The starting design is an 89-residue minibinder set against a sulfurtransferase from Gammaproteobacteria. Every effect on binding described here is a prediction, judged from computed structures of the interface rather than measured.

Target: MNNWNIQFAKNTAKKLNITLNKMHWKIIFCMRNFYKKYNITPSTRILLQYMKKKNIFLTSQDLFILFPNGFMKNASKISGIPVNNNCF

Starting design: NESEPSPAAILEDAKLFFGAPPVELSEGQLISSLKNFLRILKDKGASKAKKRKAYRNVVDIVKEQKKTRNKPEVQKLLKEARKIIKKLN

In silico complex, binder last:
């Protein structure tokens, strides 16, 4: 987490074949700010609730379109937060 | 069609989430959060400042989580954190 920056996120997304647009960045910063506050990776439900508090209304389908091939896994990797915070 | 946002637009999105309002955590999520902060408090390599910040986060989060904060495991973790911070001076 200490080595995260915007270029890291862009490089990680490039490896996943994702071109980051404005909504991607909103999700990335939402996930990072949640993790900084609670020290856990947000669930999809919590992420959508947190975005809604900022008047950003997304569905789970929107998230899967923005981050294909596993939203939570890929968004967590790009955001530089643990993919699964709760153990395996 | 979207284009790659400018650095200024990216920074503005970062500011959107500063000071975000509290969200309701499940009991399990709250316990996971507190356990992660307790790892910082117990880390012999962590500075006193880092441990004090971790404790502040524990207190603030417990204060926010009105429905779950009185659960026995949550109170146990809070008491454990309090004991550690008292020994820190």
């Amino acid at each position: 987490m200490n080595n995260w920056n915007i270029q890291f996120a862009k490089n990680t997304a490039k490896k996943l074949n994702i071109t980051l647009n404005k909504m991607h960045w909103k999700i990335i910063f939402c996930m990072r700010n949640f993790y900084k506050k609670y020290n856990i990776t947000p669930s999809t439900r919590i992420l959508l609730q947190y975005m809604k508090k900022k008047n950003i209304f997304l569905t789970s389908q929107d998230l899967f379109i923005l981050f294909p091939n596993g939203f939570m896994k890929n968004a967590s990797k790009i955001s530089g937060i643990p993919v699964n915070n709760n153990c395996f | 069609n979207e284009s790659e946002p400018s650095p200024a637009a990216i920074l503005e999105d970062a500011k959107l989430f500063f000071g975000a309002p509290p969200v309701e955590l499940s009991e399990g999520q709250l316990i996971s959060s507190l356990k992660n902060f307790l790892r910082i408090l117990k880390d012999k390599g962590a500075s006193k400042a880092k441990k004090r910040k971790a404790y502040r986060n524990v207190v603030d989060i417990v204060k926010e989580q009105k429905k779950t904060r009185n659960k026995p495991e949550v109170q146990k973790l809070l008491k454990e954190a309090r004991k550690i911070i008292k020994k820190l001076n």

The binder's first helix lays Ile10, Ala14 and Phe17 against target Phe29 and its neighbours. A loop carrying binder Val23 and Leu25 then crosses target Phe34 and Tyr38. The second helix meets the target's loop at Asn39 and Ile40, while the third reaches target Lys37 and Tyr38. Mutations are always in the binder, and each variant is compared with the working design, the best so far.

## Variant 1

What does Ser33→Ile do? This second-helix serine hydrogen-bonds to the backbone of target Tyr38 and rests against target Ile40.

The variant ranks far lower. Isoleucine touches target Tyr38, Ile40 and Phe88 but has no hydroxyl to make the bond. Binder Gln29 and Asn36 also lose packing, suggesting that the branched side chain crowds a close fit.

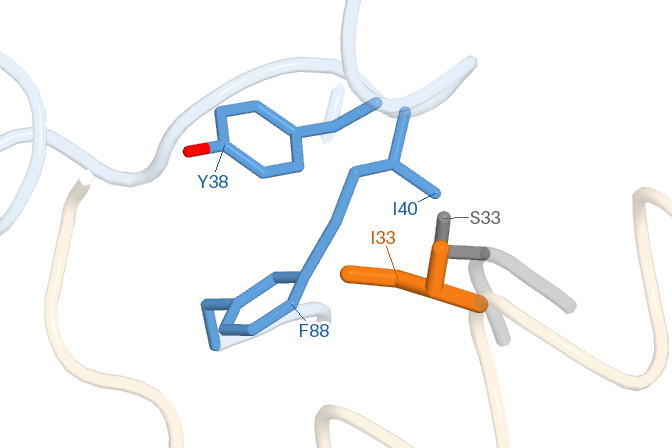
Ser33→Ile near target Tyr38, Ile40 and Phe88, with the old side chain gray, the new one orange and target residues blue. Dashes in these pictures mark polar contacts in a single prediction; the text follows the consensus of the predictions, so the two can differ.

## Variant 2

How does Pro22→Glu fare? This loop proline only grazes target Lys37, Tyr38 and Lys53.

The ranking holds about level, and the mutation is not kept. Glutamate's backbone bonds to target Lys53, but its charge finds no steady partner, which may explain the lack of gain.

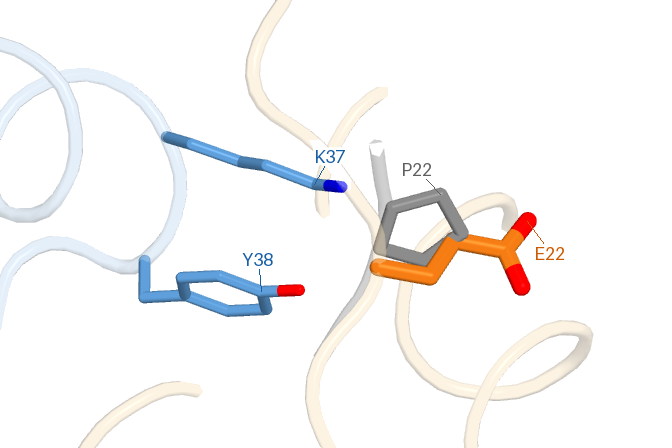
Pro22→Glu beside target Lys37 and Tyr38.

## Variant 3

What follows from Asn36→Met? In the second helix, Asn36 lies against target Asn39 and hydrogen-bonds to its backbone.

The variant ranks about the same and is set aside. Methionine keeps the packing without the bond, so that bond appears dispensable.

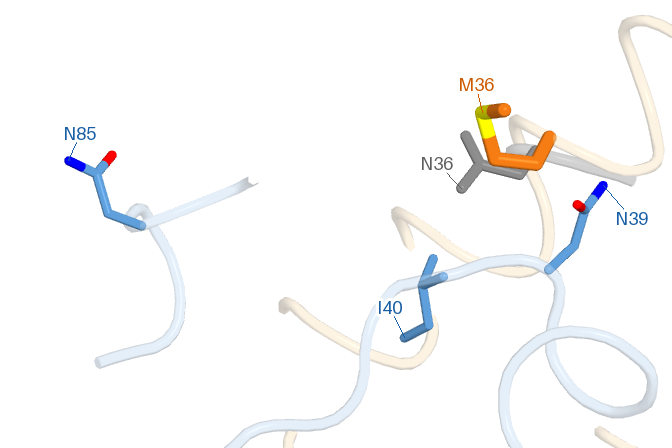
Asn36→Met with target Asn39, Ile40 and Asn85.

## Variant 4

What about Pro21→Glu? This loop proline leans on target Lys53.

There is little change in rank, and the starting design stays. Glutamate only brushes the target and forms no salt bridge. Nearby lysines alone seem insufficient to reward a negative charge.

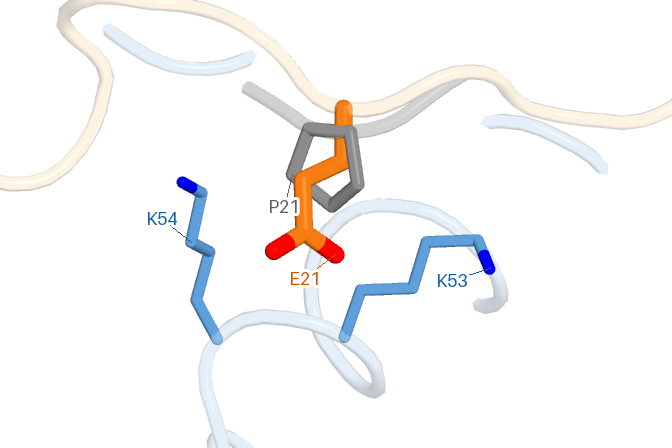
Pro21→Glu near target Lys53 and Lys54.

## Variant 5

How does Asp13→Ile compare? The first-helix aspartate contacts target Lys22 and Lys26, forming a salt bridge with Lys22.

This variant ranks higher and becomes the working design. Isoleucine keeps both lysine contacts and adds target Trp25, while binder Pro5 gains contact with target Lys22. Lysine has a long hydrocarbon stem, and covering these stems and the tryptophan ring probably outweighs an exposed salt bridge.

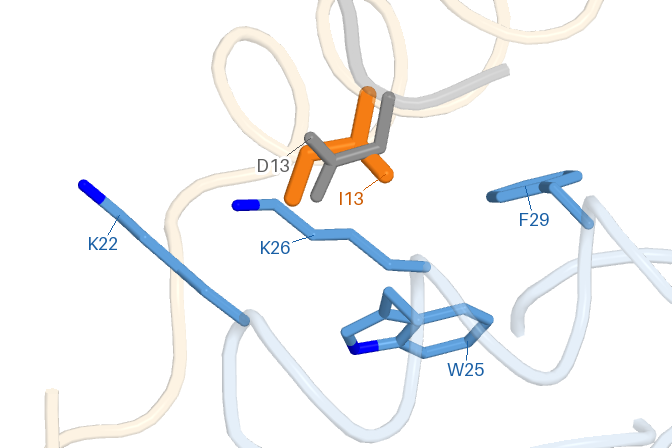
Asp13→Ile among target Lys22, Trp25, Lys26 and Phe29.

## Variant 6

What comes of Ile13→Val + Gln29→Asn + Ser33→Asn? Ile13 covers target Lys22, Trp25 and Lys26. Gln29, in the second helix, touches target Ile40 and Ile46, and Ser33 bonds to the target Tyr38 backbone.

The combination ranks far lower. Valine keeps the same partners, but binder Asn29 no longer reaches target Ile46. Binder Asn33 retains the hydrogen bond while losing contact with target Ile40. Looser packing is a plausible cause, though no single mutation can be blamed.

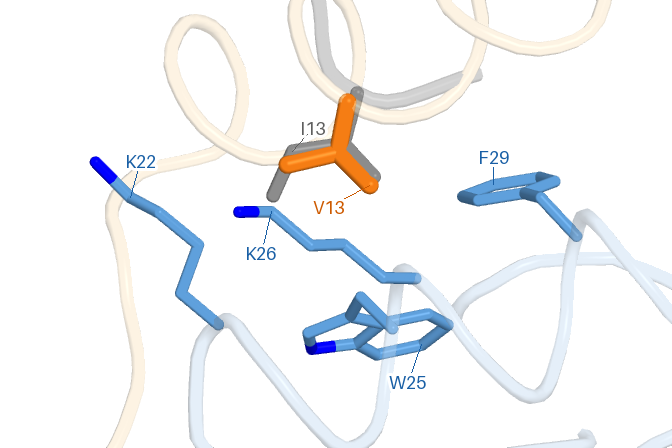
Ile13→Val with target Lys22, Trp25, Lys26 and Phe29.

## Variant 7

Where does Ile10→Phe + Phe18→Met + Val23→Tyr land? Ile10 sits on target Ile6, Trp25 and Phe29, while loop residue Phe18 skims target Asn33 and Lys54. Val23 meets target Phe34, Ile46 and Tyr50, and its backbone bonds to target Tyr38.

It ranks lower. Phenylalanine keeps the isoleucine's partners, and methionine stays peripheral. Tyrosine gains packing on target Tyr38 and a bond to target Gln49 but leaves target Tyr50. Binder Pro5 and Ile13 both lose target Lys22, so the added rings may disturb the seating.

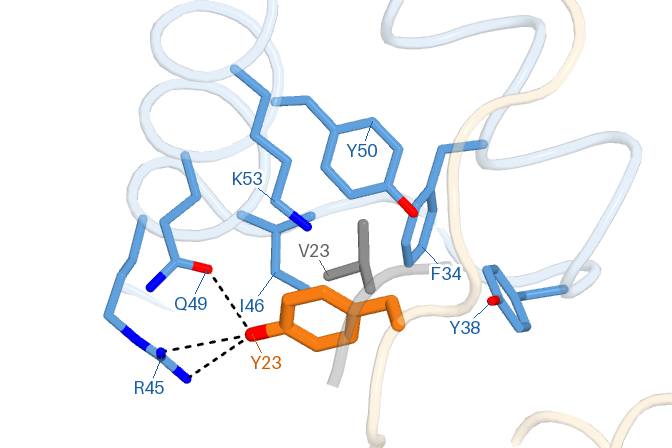
Val23→Tyr amid target Phe34, Tyr38, Ile46, Gln49 and Tyr50.

## Variant 8

What is the effect of Pro5→Phe + Asn36→Lys + Ile61→Leu? Pro5, ahead of the first helix, rests on target Asn21, Lys22 and Trp25. Asn36 bonds to target Asn39, and Ile61, in the third helix, touches target Tyr38.

The result ranks much lower. Each replacement keeps its packing partners, and lysine adds target Ile40 while giving up the hydrogen bond. Methionine lost that bond without penalty, so the contacts leave this drop unexplained.

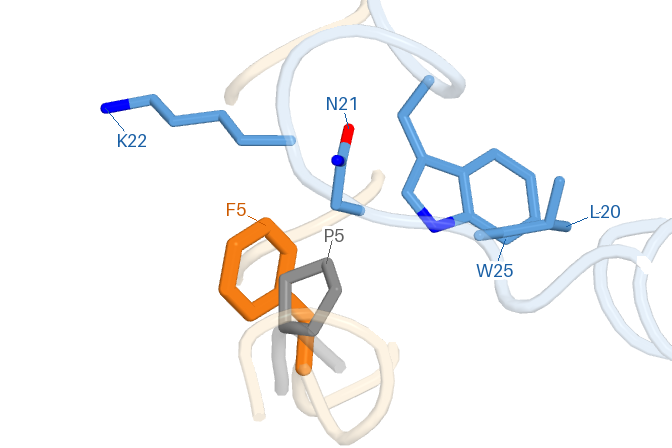
Pro5→Phe beside target Leu20, Asn21, Lys22 and Trp25.

## Variant 9

How does Ser3→Thr + Val23→Leu + Ser32→Asp turn out? Ser3, near the chain's start, just reaches target Asn21, and second-helix Ser32 grazes target Ile40. Val23 contacts target Phe34, Ile46 and Tyr50.

The variant ranks higher, and all three mutations enter the working design. Threonine and aspartate remain marginal. Leucine leaves target Ile46 but nestles among target Phe34, Tyr38, Gln49, Tyr50 and Lys53, keeping the backbone bond to Tyr38. Binder Phe17 also gains packing and a backbone bond with target Tyr50. Better filling of this aromatic patch is a likely reason, although leucine is not tested alone.

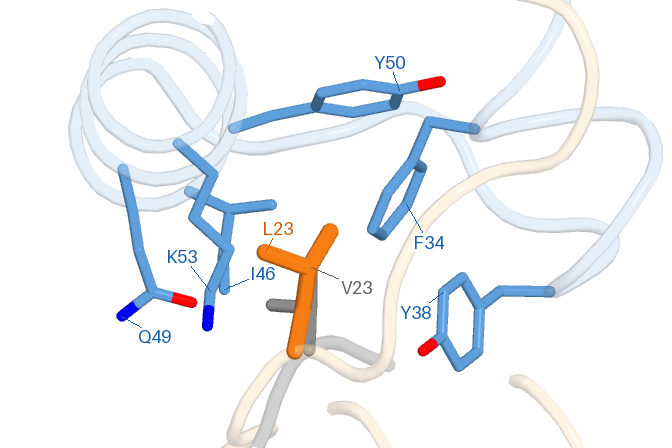
Val23→Leu among target Phe34, Tyr38, Ile46, Gln49, Tyr50 and Lys53.

## Variant 10

What happens with Ala14→Tyr + Pro22→Glu + Asn57→Ser? Ala14 faces target Phe29, Pro22 lightly brushes the target around Lys37, and third-helix Asn57 has no steady partner.

This one ranks far lower. Tyrosine still touches target Phe29, and the other two contribute little contact, but binder Phe17 loses target Tyr50 and Met51. Since Pro22→Glu was neutral in the starting design, a large ring displacing the first helix is a reasonable, unproven explanation.

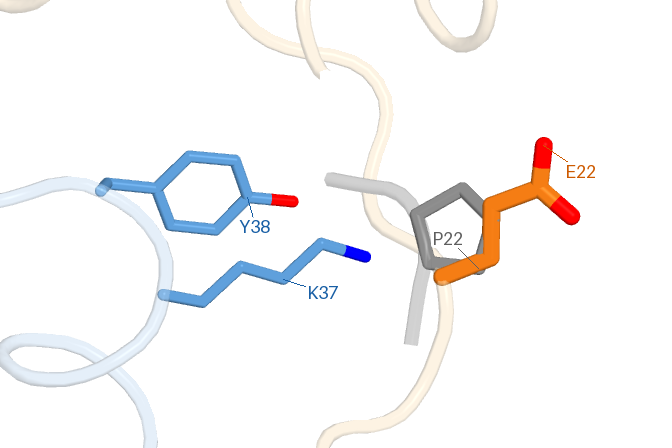
Pro22→Glu next to target Lys37 and Tyr38.

## Variant 11

What does Ser33→Ile do in the current working design? The serine still bonds to the target Tyr38 backbone and touches target Ile40.

Again the variant ranks far lower. Isoleucine contacts target Tyr38 and Phe88 without the bond, and binder Phe17 slips off target Tyr50 and Met51. A poor fit here seems to spread across the interface.

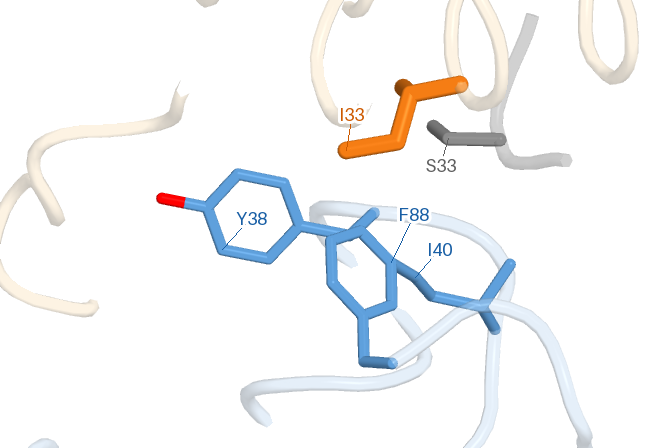
Ser33→Ile with target Tyr38, Ile40 and Phe88.

## Variant 12

And Ser33→Ile + Asn36→Arg + Asn57→Ser? Ser33 and Asn36 bond to the backbone of target Tyr38 and Asn39 respectively, while Asn57 makes no lasting contact.

Together they rank much lower. Isoleucine now meets target Ile46, arginine touches target Ile40 and bonds to the target Thr41 backbone, and the new serine bonds to target Asn39. These bonds evidently do not rescue the design, and Ser33→Ile could account for the fall by itself.

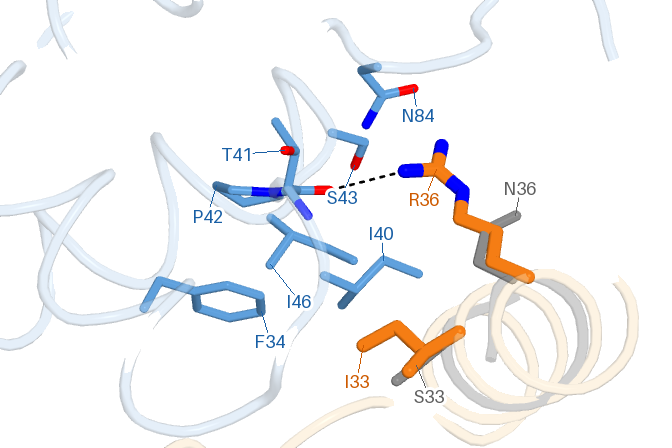
Asn36→Arg + Ser33→Ile near target Ile40, Thr41 and Ile46, with the old binder laid onto the new pose.

## Variant 13

What results from Pro5→Ala + Ile10→Leu + Gln29→Leu? Pro5 covers target Asn21, Lys22 and Trp25, and Ile10 covers target Ile6, Trp25 and Phe29. Gln29 touches target Ile40 and hydrogen-bonds to target Ser43.

The variant ranks far below the working design. Alanine abandons the proline's contacts, binder Leu10 keeps its partners, and binder Leu29 trades the hydrogen bond for packing on target Ile46. Binder Phe17 again loses target Tyr50 and Met51. Any of these losses could contribute.

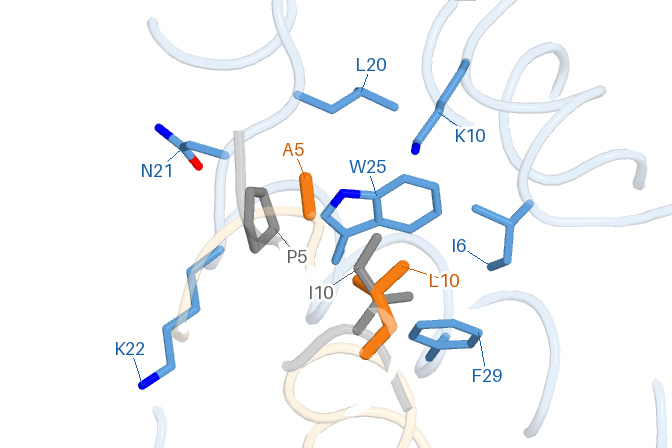
Ile10→Leu + Pro5→Ala near target Ile6, Lys10, Asn21, Lys22, Trp25 and Phe29.

## Variant 14

What does Ile61→Ala change? The isoleucine rests against target Tyr38.

The rank is essentially unchanged, and the mutation is left out. Alanine still reaches that tyrosine, suggesting bulk is unnecessary here, even though binder Leu23 loses its backbone bond to it.

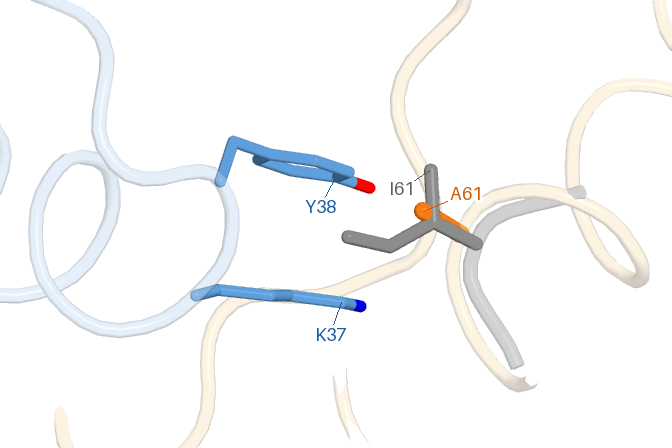
Ile61→Ala beside target Lys37 and Tyr38.

## Variant 15

How does Asn36→Arg do alone? The asparagine touches target Asn39 and bonds to its backbone.

It ranks about level and is not adopted. Arginine lies against target Asn39 and Phe88 without the bond. As with methionine, a long, flexible side chain seems to be accommodated.

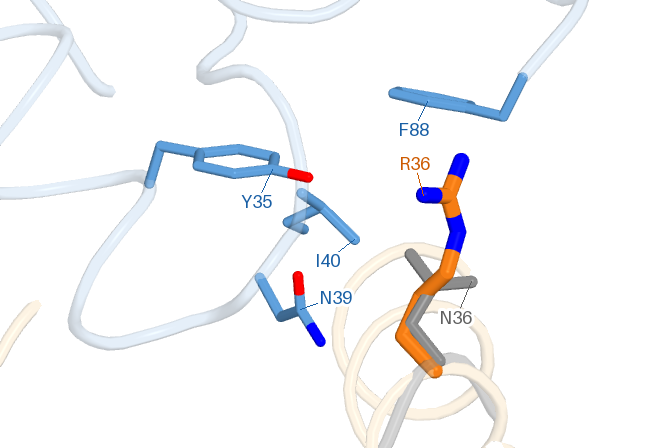
Asn36→Arg with target Tyr35, Asn39, Ile40 and Phe88.

## Variant 16

What about Pro22→Glu + Gln29→Leu + Ser33→Ile? Pro22 is barely in contact, Gln29 bonds to target Ser43, and Ser33 bonds to the target Tyr38 backbone.

The combination ranks far lower, and the binder shifts position. Glutamate forms a salt bridge with target Lys37, leucine moves to target Gln49 and Tyr50, and isoleucine meets target Phe34 and Tyr38. Losing both second-helix hydrogen bonds plausibly lets the binder slide.

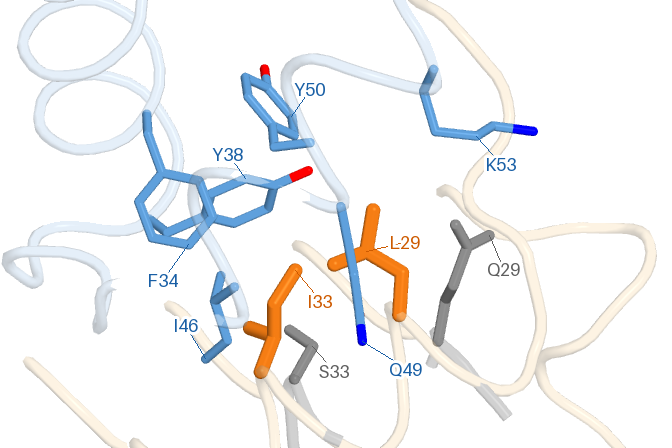
Gln29→Leu + Ser33→Ile near target Phe34, Tyr38, Gln49 and Tyr50, with the old binder laid onto the new pose.

## Variant 17

How does Ser33→Asp fare? The serine sits against target Ile40, its hydroxyl bonded to the target Tyr38 backbone.

The variant ranks far lower, and its placement is too uncertain to read contacts from. Aspartate is larger, charged and normally unable to donate a hydrogen bond, so it probably suits this close approach to the backbone poorly.

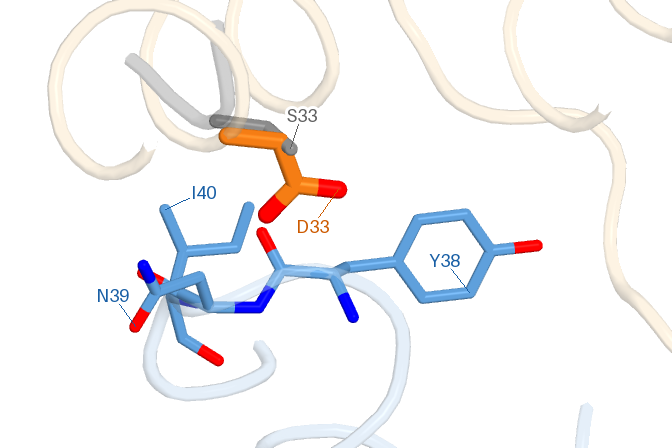
Ser33→Asp near target Tyr38, Asn39 and Ile40, with the variant laid onto the earlier design's pose.

## Variant 18

What follows from Phe17→Val + Pro21→Tyr + Phe37→Glu? Phe17 lies among target Lys26, Phe29, Cys30, Asn33, Tyr50, Met51 and Lys54. Pro21 touches target Tyr50 and Lys53 and bonds through its backbone to target Lys37. Second-helix Phe37 meets target Tyr38 and Asn39.

This variant ranks much lower, with no reliable binding arrangement predicted. Removing both phenylalanine rings likely strips away important hydrophobic packing, but the three effects cannot be separated.

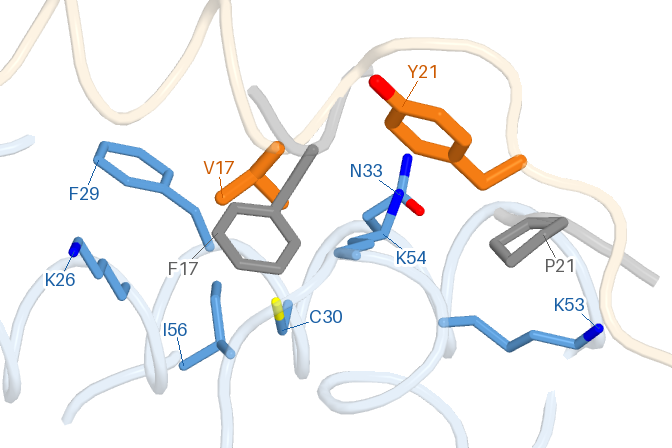
Phe17→Val + Pro21→Tyr near target Phe29, Cys30, Asn33, Lys53 and Lys54.

## Variant 19

What does Ala20→Ser do? This loop alanine touches target Lys37 and Tyr50, and its backbone bonds to that lysine.

The ranking stays about the same, so alanine remains. Serine keeps both packing contacts without the bond, and its hydroxyl appears to add nothing.

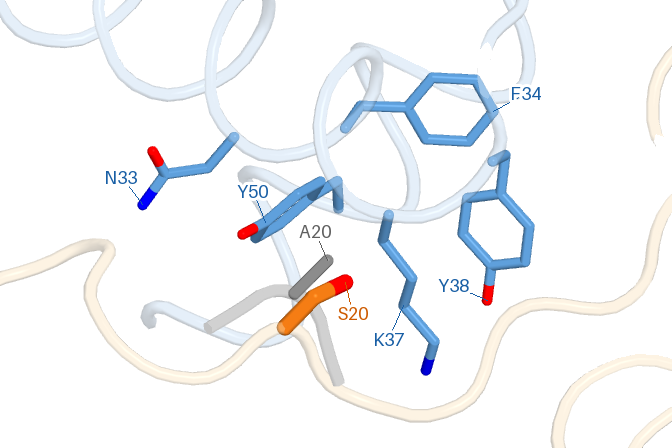
Ala20→Ser among target Asn33, Phe34, Lys37, Tyr38 and Tyr50.

## What the predictions favor

The best design is variant 9, which carries Ser3→Thr + Asp13→Ile + Val23→Leu + Ser32→Asp. It ranks higher than the start, and its interface is confidently predicted.

Final design: NETEPSPAAILEIAKLFFGAPPLELSEGQLIDSLKNFLRILKDKGASKAKKRKAYRNVVDIVKEQKKTRNKPEVQKLLKEARKIIKKLN

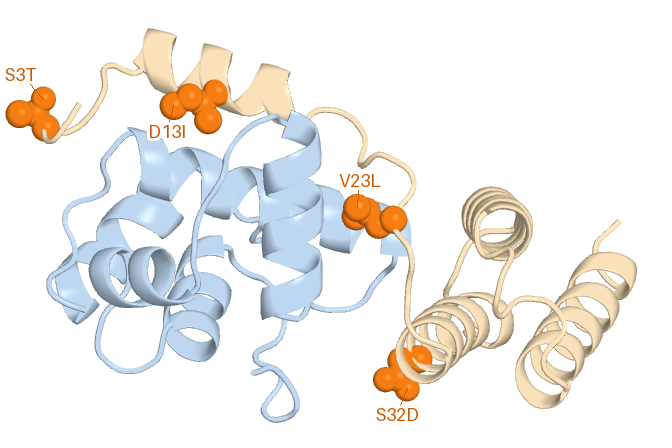
The whole final complex, with the target pale blue, the binder pale orange and side chains that differ from the start as orange spheres.

The predictions favor hydrophobic cover along the target's Trp25 and Phe29 face. Binder position 13 does better with isoleucine than aspartate, despite the nearby lysines. Binder Pro5, Ile10, small Ala14 and the widely connected ring of Phe17 complete this surface. They are worth retaining, though each was changed only alongside other mutations.

At target Phe34, Tyr38 and Tyr50, the favored design places leucine at binder position 23, supported by binder Leu25 and Phe37. Beside the target's loop, the clearest preference is for small, hydrogen-bonding serine at binder position 33, with binder Gln29 bonding nearby.

Binder positions 20, 21, 22, 36 and 61 tolerate the single substitutions tried, without predicted gain. The predictions argue against bulk or negative charge at position 33, and more tentatively against new aromatic rings at positions 5, 10, 14 and 23. They also give no reason to add glutamate to the binder's loop merely because target lysines are close.